Q: The target is UPF0291 protein PEPE_0871, from Lactobacillaceae: MADQEMQKLIKRINELAKKAKEEGLSDLEIIERKDLRQKYLKKFRESFRSQVEMMQIFDKEGKEVTPEKVKEVQRKKGLRDD

The starting minibinder is: GIEIKEYTVKLGDKDGILIFYATVVVDYDKGIYTIKIRDEDGDVMELTVDMTDSTEEIEEKLFEAHLKMKNSKHSNQMAKAAMLIIQALKEQQ

Predicted structure:
Amino acid sequence: MADQEMQKLIKRINELAKKAKEEGLSDLEIIERKDLRQKYLKKFRESFRSQVEMMQIFDKEGKEVTPEKVKEVQRKKGLRDD
Amino acid sequence: GIEIKEYTVKLGDKDGILIFYATVVVDYDKGIYTIKIRDEDGDVMELTVDMTDSTEEIEEKLFEAHLKMKNSKHSNQMAKAAMLIIQALKEQQ
Repeated sequence: MADQEMQKLIKRINELAKKAKEEGLSDLEIIERKDLRQKYLKKFRESFRSQVEMMQIFDKEGKEVTPEKVKEVQRKKGLRDD
Repeated sequence: GIEIKEYTVKLGDKDGILIFYATVVVDYDKGIYTIKIRDEDGDVMELTVDMTDSTEEIEEKLFEAHLKMKNSKHSNQMAKAAMLIIQALKEQQ
């Protein structure tokens, strides 16, 4: 759902980027690109802030180095129990 | 000084487990991290962040790196992995 909306935004952003390179953009298309980039950036940021998945980070020795603050969020959401 | 660090990121979601491999070049003289993240298909996300970047500045840099990957299947998840790696690096300092 959210991924589909982001896919639509990035497709149009890429179309405008290609047009800008090949032909140039009209004033309206410049405004459209700015607006779409801001909408996409907002959704991109929301993806970091609202979505907590079970991610674990390990160093080359295999020791878990997942940030403690991330572990606390995961515990609160029931994604880990240690 | 320059330090090279390597990480493996495991992400579980509804579709299974994703694994990403990261190499970080830590440049203490310039105050930057240079991060390369690779998925199992061989797609690579690369970015440079300043050690003093705010969360918002890091998100903007990850946004630009994500846009460069266009049709990469996992670029969103790779960006999340990069953010967590940066957080881990800052926690170790």

How does it sit?

A: All structures and outcomes here are computed predictions, plausible but unmeasured. The binder's first strand pairs with the target's backbone between M54 and K60. Its first helix lies against target Y40, F44 and F48, with salt bridges to target R37, R45 and R49. Its second helix covers target F48, M55, I57 and P67. Each candidate mutates the parent, meaning the best binder so far.

Q: I only have budget for improved binding. Does E6Y, G12A, D13P and L67V together qualify?

A: It doesn't; predicted binding is flat. Binder Y6 adds contact with target K60, but A12 loses the backbone hydrogen bond to target M54, and V67 no longer reaches target Y40. Gains and losses may cancel.

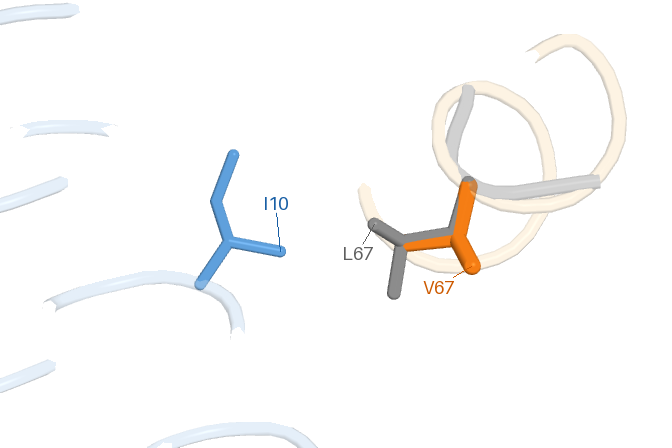
L67V beside target I10, with the old side chain gray, the new one orange and the target blue. Each close-up shows one of several predicted models, with close polar atoms joined by dashes; the text follows the consensus of the predictions, so the two can differ.

Q: How does L67D, A81L and A88Y rank against the parent?

A: Below it, in the prediction. The pose shifts, binder D67 loses target Y40, and Y88 only grazes target P67. Placing a carboxylate against the target's nonpolar I10 may be costly, though no mutation is isolated.

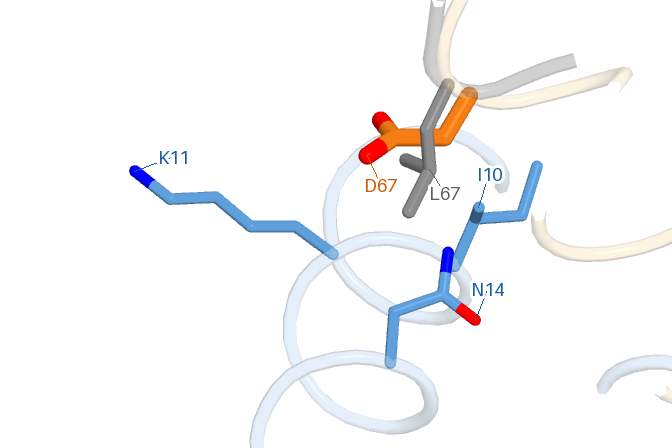
L67D with target I10, K11 and N14.

Q: Does K10L make a better binder?

A: No, it is predicted to make a worse one. Leucine keeps both the backbone bond to target Q56 and the contact with target F58, so the contacts don't explain the drop.

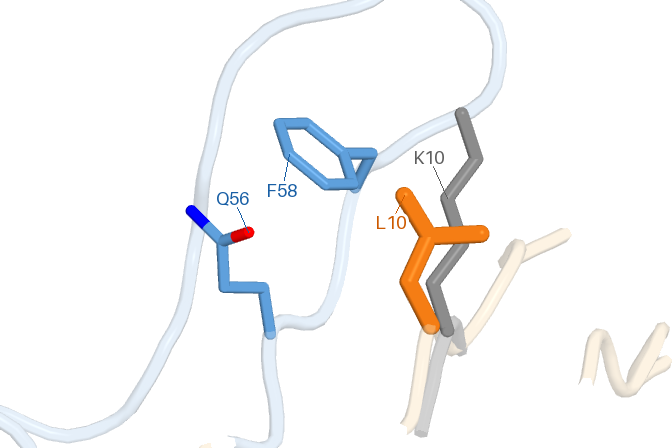
K10L with target Q56 and F58.

Q: Is E6Q worth the budget?

A: It isn't; expected binding is flat. Either residue bonds to target K60 through the backbone, which needs no particular side chain.

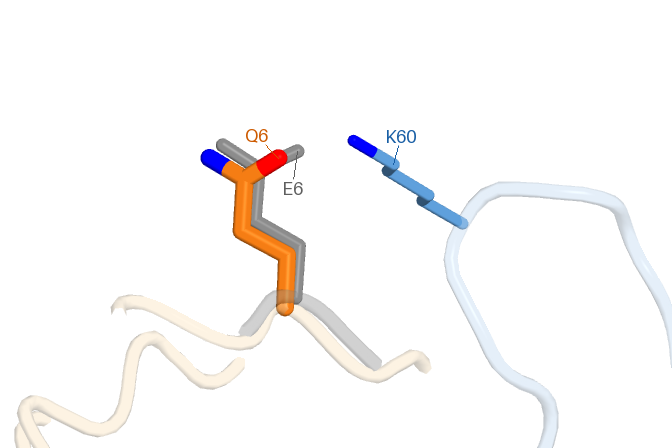
E6Q beside target K60.

Q: Where does G12I rank?

A: Level with the parent, as modelled. Isoleucine preserves the backbone bond to target M54 and also leans against that residue, without evident benefit.

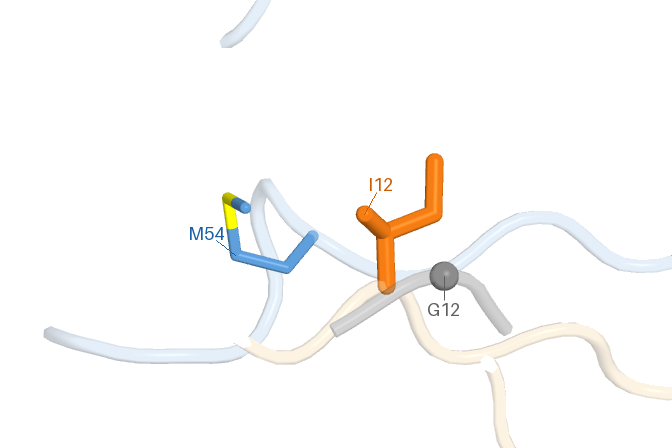
G12I beside target M54.

Q: Do K10L, H66Y and K80H improve the binder?

A: No, it is predicted to be no different. Binder L10 keeps its strand contacts, while Y66 trades target Y40 and F44 for I10. Binder H80 gives up the hydrogen bond to target S47 and salt bridge to target E53, but bonds to target Q51. Something here may offset the cost K10L carries alone.

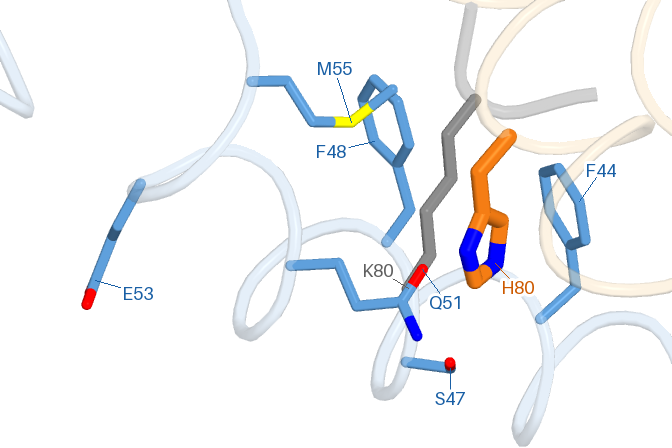
K80H with target F44, S47, F48, Q51, E53 and M55.

Q: Does a candidate with Y7Q, E59D and K80L qualify?

A: It doesn't; computed binding is flat. Binder Q7 loses target D59 and V65, and the shorter binder D59 keeps only its salt bridge to target R45. Binder L80 exchanges polar bonds for contact with target F44 and Q51, which may compensate.

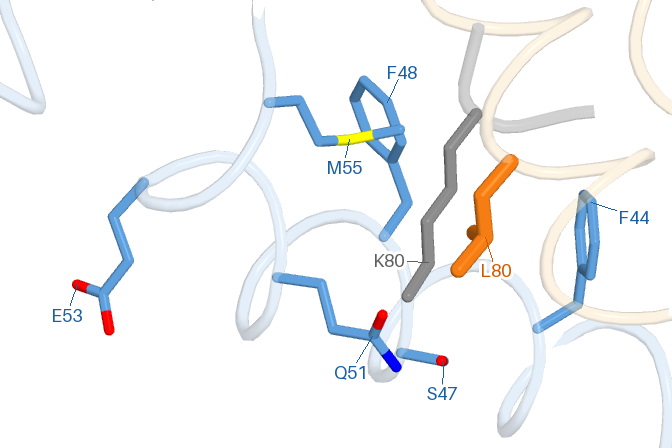
K80L with target F44, S47, F48, Q51, E53 and M55.

Q: How should E6D, E60K and I85T together be ranked?

A: Far above the parent in predicted binding, so this becomes the new parent. Binder D6 keeps its backbone bond to target K60, and T85 still meets target I57. Binder K60 loses the glutamate's bridge to target R45 and lies against target R37, despite their like charges. Elsewhere, binder G12 gains a hydrogen bond to target Q51, and binder F63 reaches target I13 and R37. The interface may settle better overall, but no single mutation can take the credit.

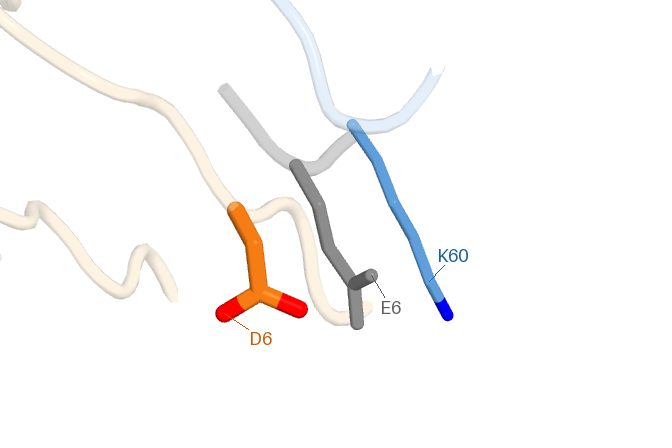
E6D beside target K60.

Q: Is the binder better with M83F?

A: No, far worse in the prediction. Methionine touches both target F44 and F48, phenylalanine only F48, and binder G12 loses its bond to target Q51. A rigid ring may fit poorly where a flexible chain can adapt.

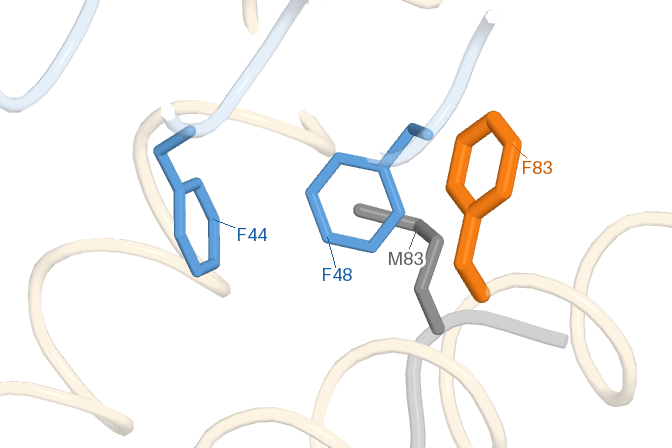
M83F with target F44 and F48.

Q: Should my budget go to T8V, V9R and G12Y?

A: No; modelled binding falls sharply. Binder V8 stays paired with target F58, and Y12 gains a bond to target Q56 while losing Q51. Binder R9 brings a charge against the target's nonpolar M55 and I57, and binder D6 unpairs from target K60. Together these suggest a disturbed strand.

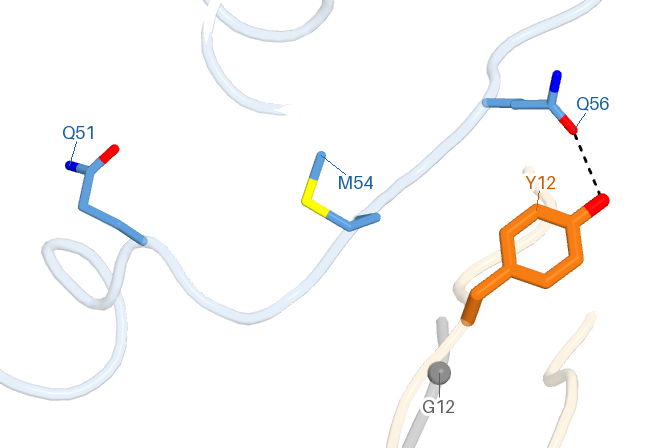
G12Y with target Q51, M54 and Q56.

Q: Where does L11M stand against the parent?

A: Level with it, as computed. Both side chains rest on target M55, so these similarly sized hydrophobic residues seem interchangeable.

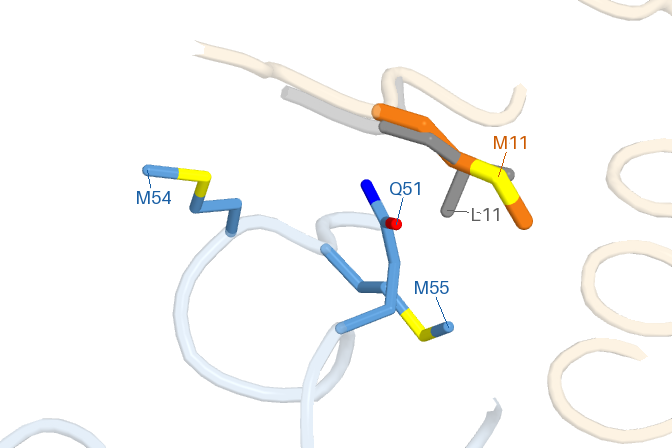
L11M with target Q51, M54 and M55.

Q: Do Y7I, T85N and Q87A make a better binder?

A: No, a far worse one is predicted. Binder Y7 spans target I57, F58, D59 and V65, whereas isoleucine reaches only I57. Binder N85 scarcely meets target I57, and A87 loses target F48. Thinner packing across this patch is a likely cause.

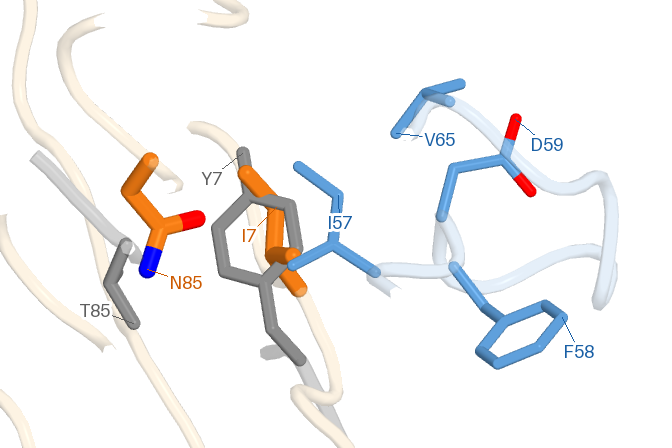
Y7I and T85N with target I57, F58, D59 and V65.

Q: Does H66Y alone qualify?

A: It doesn't; predicted binding drops steeply. Tyrosine still hydrogen-bonds to target Y40 but trades target I10 for F44, and binder F63 and L67 both lose target I13. The larger ring may displace the helix. The earlier combination containing H66Y comes out level with its own parent, so the cost seems to depend on context.

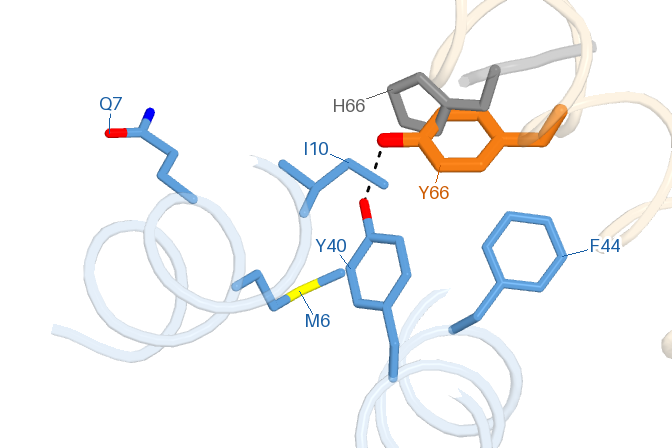
H66Y with target M6, Q7, I10, Y40 and F44.

Q: How does the candidate with Y7N, E59V, Q77N and Q92I rank?

A: Far below the parent, as modelled. Binder N7 bonds to the backbone of target F58 but loses much of the ring's packing. Binder V59 cannot form the salt bridge to target R45, the shorter N77 loses target Q51, and I92 loses a marginal touch on target V65. Several losses may contribute.

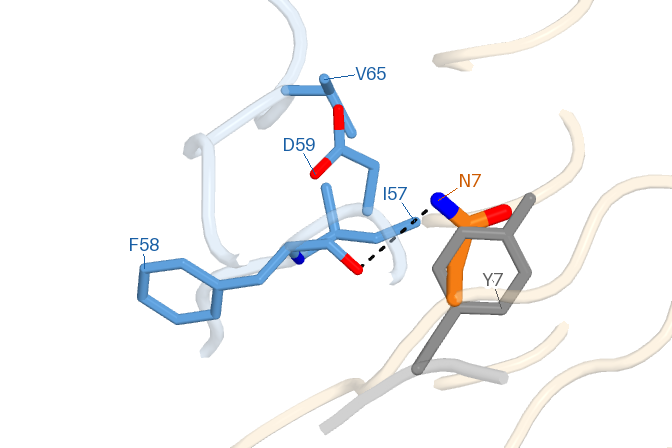
Y7N with target I57, F58, D59 and V65.

Q: Do K14V, L67V, N76Y and K80L improve things?

A: No, expected binding is far weaker. Binder position 14 has no stable contact either way. Binder V67 loses target I10 and N14, and Y76 swaps hydrogen bonds with target D3 and Q7 for one with S47. Binder L80 cannot bond to target S47 or Q51. L67V and K80L each also appear in level candidates, so neither is clearly to blame.

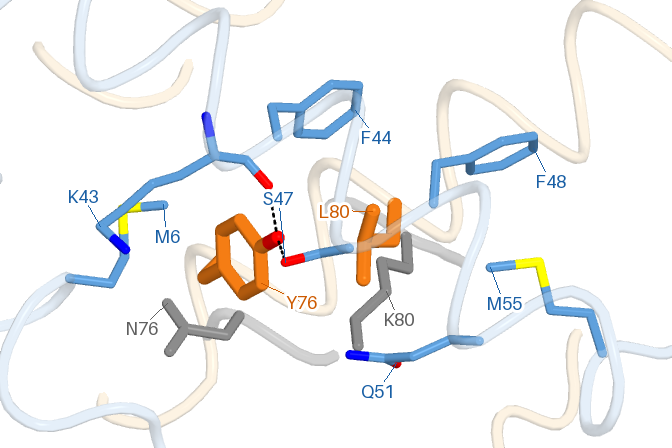
N76Y and K80L with target M6, F44, S47, F48 and Q51.

Q: Does F63L earn a place in the budget?

A: It does; predicted binding goes up, and this becomes the parent. Leucine keeps target R37 and Y40 while releasing I13. Binder E59 now meets target F44, binder K60 meets target L41, and binder E64 forms a salt bridge with target R37. The smaller hydrophobic side chain may let the helix sit more snugly.

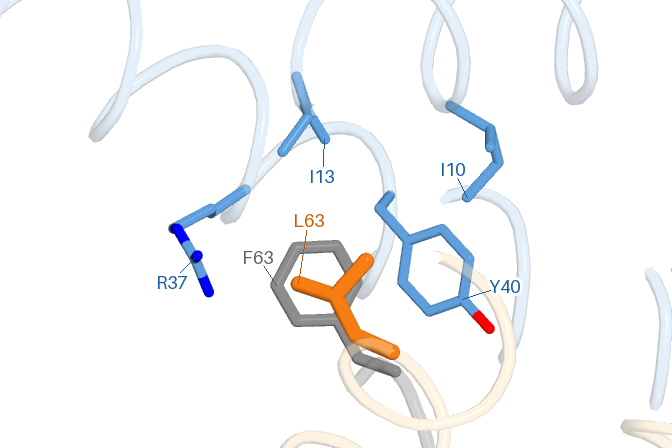
F63L with target I10, I13, R37 and Y40.

Q: How should Q87M be ranked?

A: Level with the parent in the prediction, so it isn't kept. Methionine lies against target F48 and P67, just as glutamine does.

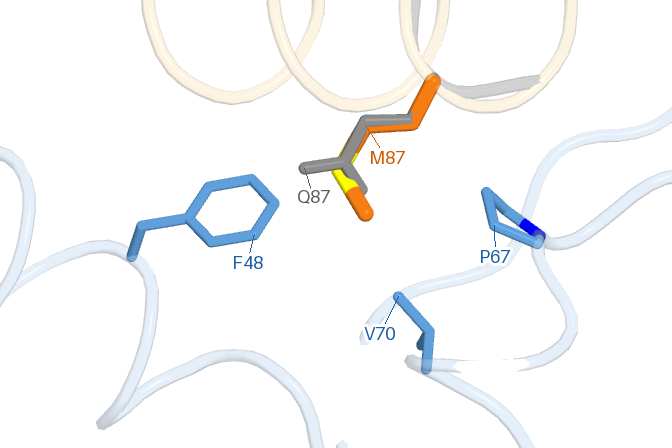
Q87M with target F48, P67 and V70.

Q: Do D6E, T8L, K70P and Q87M make a better binder?

A: Yes, they are predicted to, and all carry forward. The longer binder E6 adds a salt bridge to target K60, L8 stays paired with target F58, and P70 brushes target I10 and N14, where lysine has no stable contact. Binder M87 keeps the same partners and is neutral alone, so the gain probably involves the other mutations, perhaps through the salt bridge or a stiffer loop.

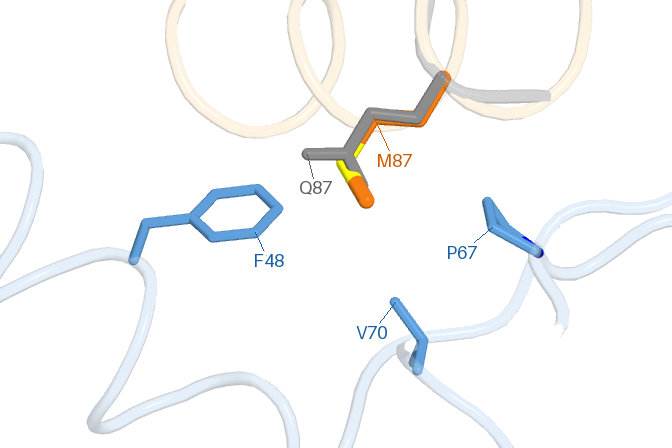
Q87M beside target F48, P67 and V70.

Q: Does the combination K14I, L63E and K80R qualify?

A: It doesn't; computed binding goes far down. Binder I14 loses a faint contact with target M1. Binder E63 forms a salt bridge with target R37, but binder E64 loses its own, so the new charge may merely compete. Binder R80 keeps a bond to target Q51 while losing target F44 and S47.

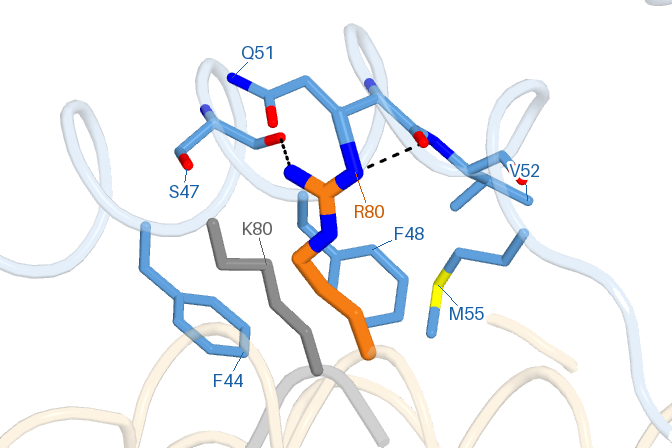
K80R with target F44, S47, F48, Q51 and M55.

Q: Which design is best overall?

A: The current parent, predicted to bind far better than the start, with a confidently modelled interface. It carries T8L, E60K, F63L, K70P, I85T and Q87M, with position 6 back at glutamate.

Its sequence is: GIEIKEYLVKLGDKDGILIFYATVVVDYDKGIYTIKIRDEDGDVMELTVDMTDSTEEIEKKLLEAHLKMPNSKHSNQMAKAAMLTIMALKEQQ

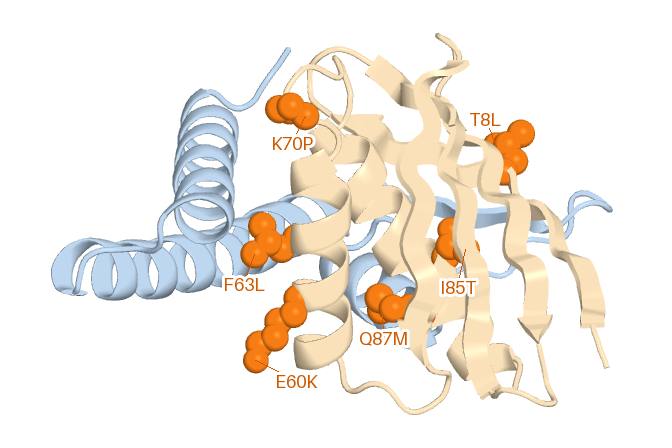
The final complex, with the target pale blue, the binder pale orange and side chains that differ from the start as orange spheres.

Q: What does this target want from a binder?

A: The predictions favor a strand whose positions 6, 8, 10 and 12 pair with the target's backbone. Along it, they favor binder E6 near target K60, lysine at 10, and aromatic Y7 with nonpolar residues at 9 and 11 over target V65, I57 and M55.

On the binder's first helix, they favor acidic residues at 59 and 64 facing target R45 and R37, leucine at 63 and histidine at 66 against target Y40, and leucine at 67 against target I10 and I13. On the second, they favor K80 bonding to target S47 and Q51, and flexible M83 against target F44 and F48. Binder K60 and T85 are supported only as part of a group.

They disfavor larger rings at binder positions 66 and 83 and, on the weaker evidence of combined mutations, charges at 9, 63 or 67 and smaller side chains at 7.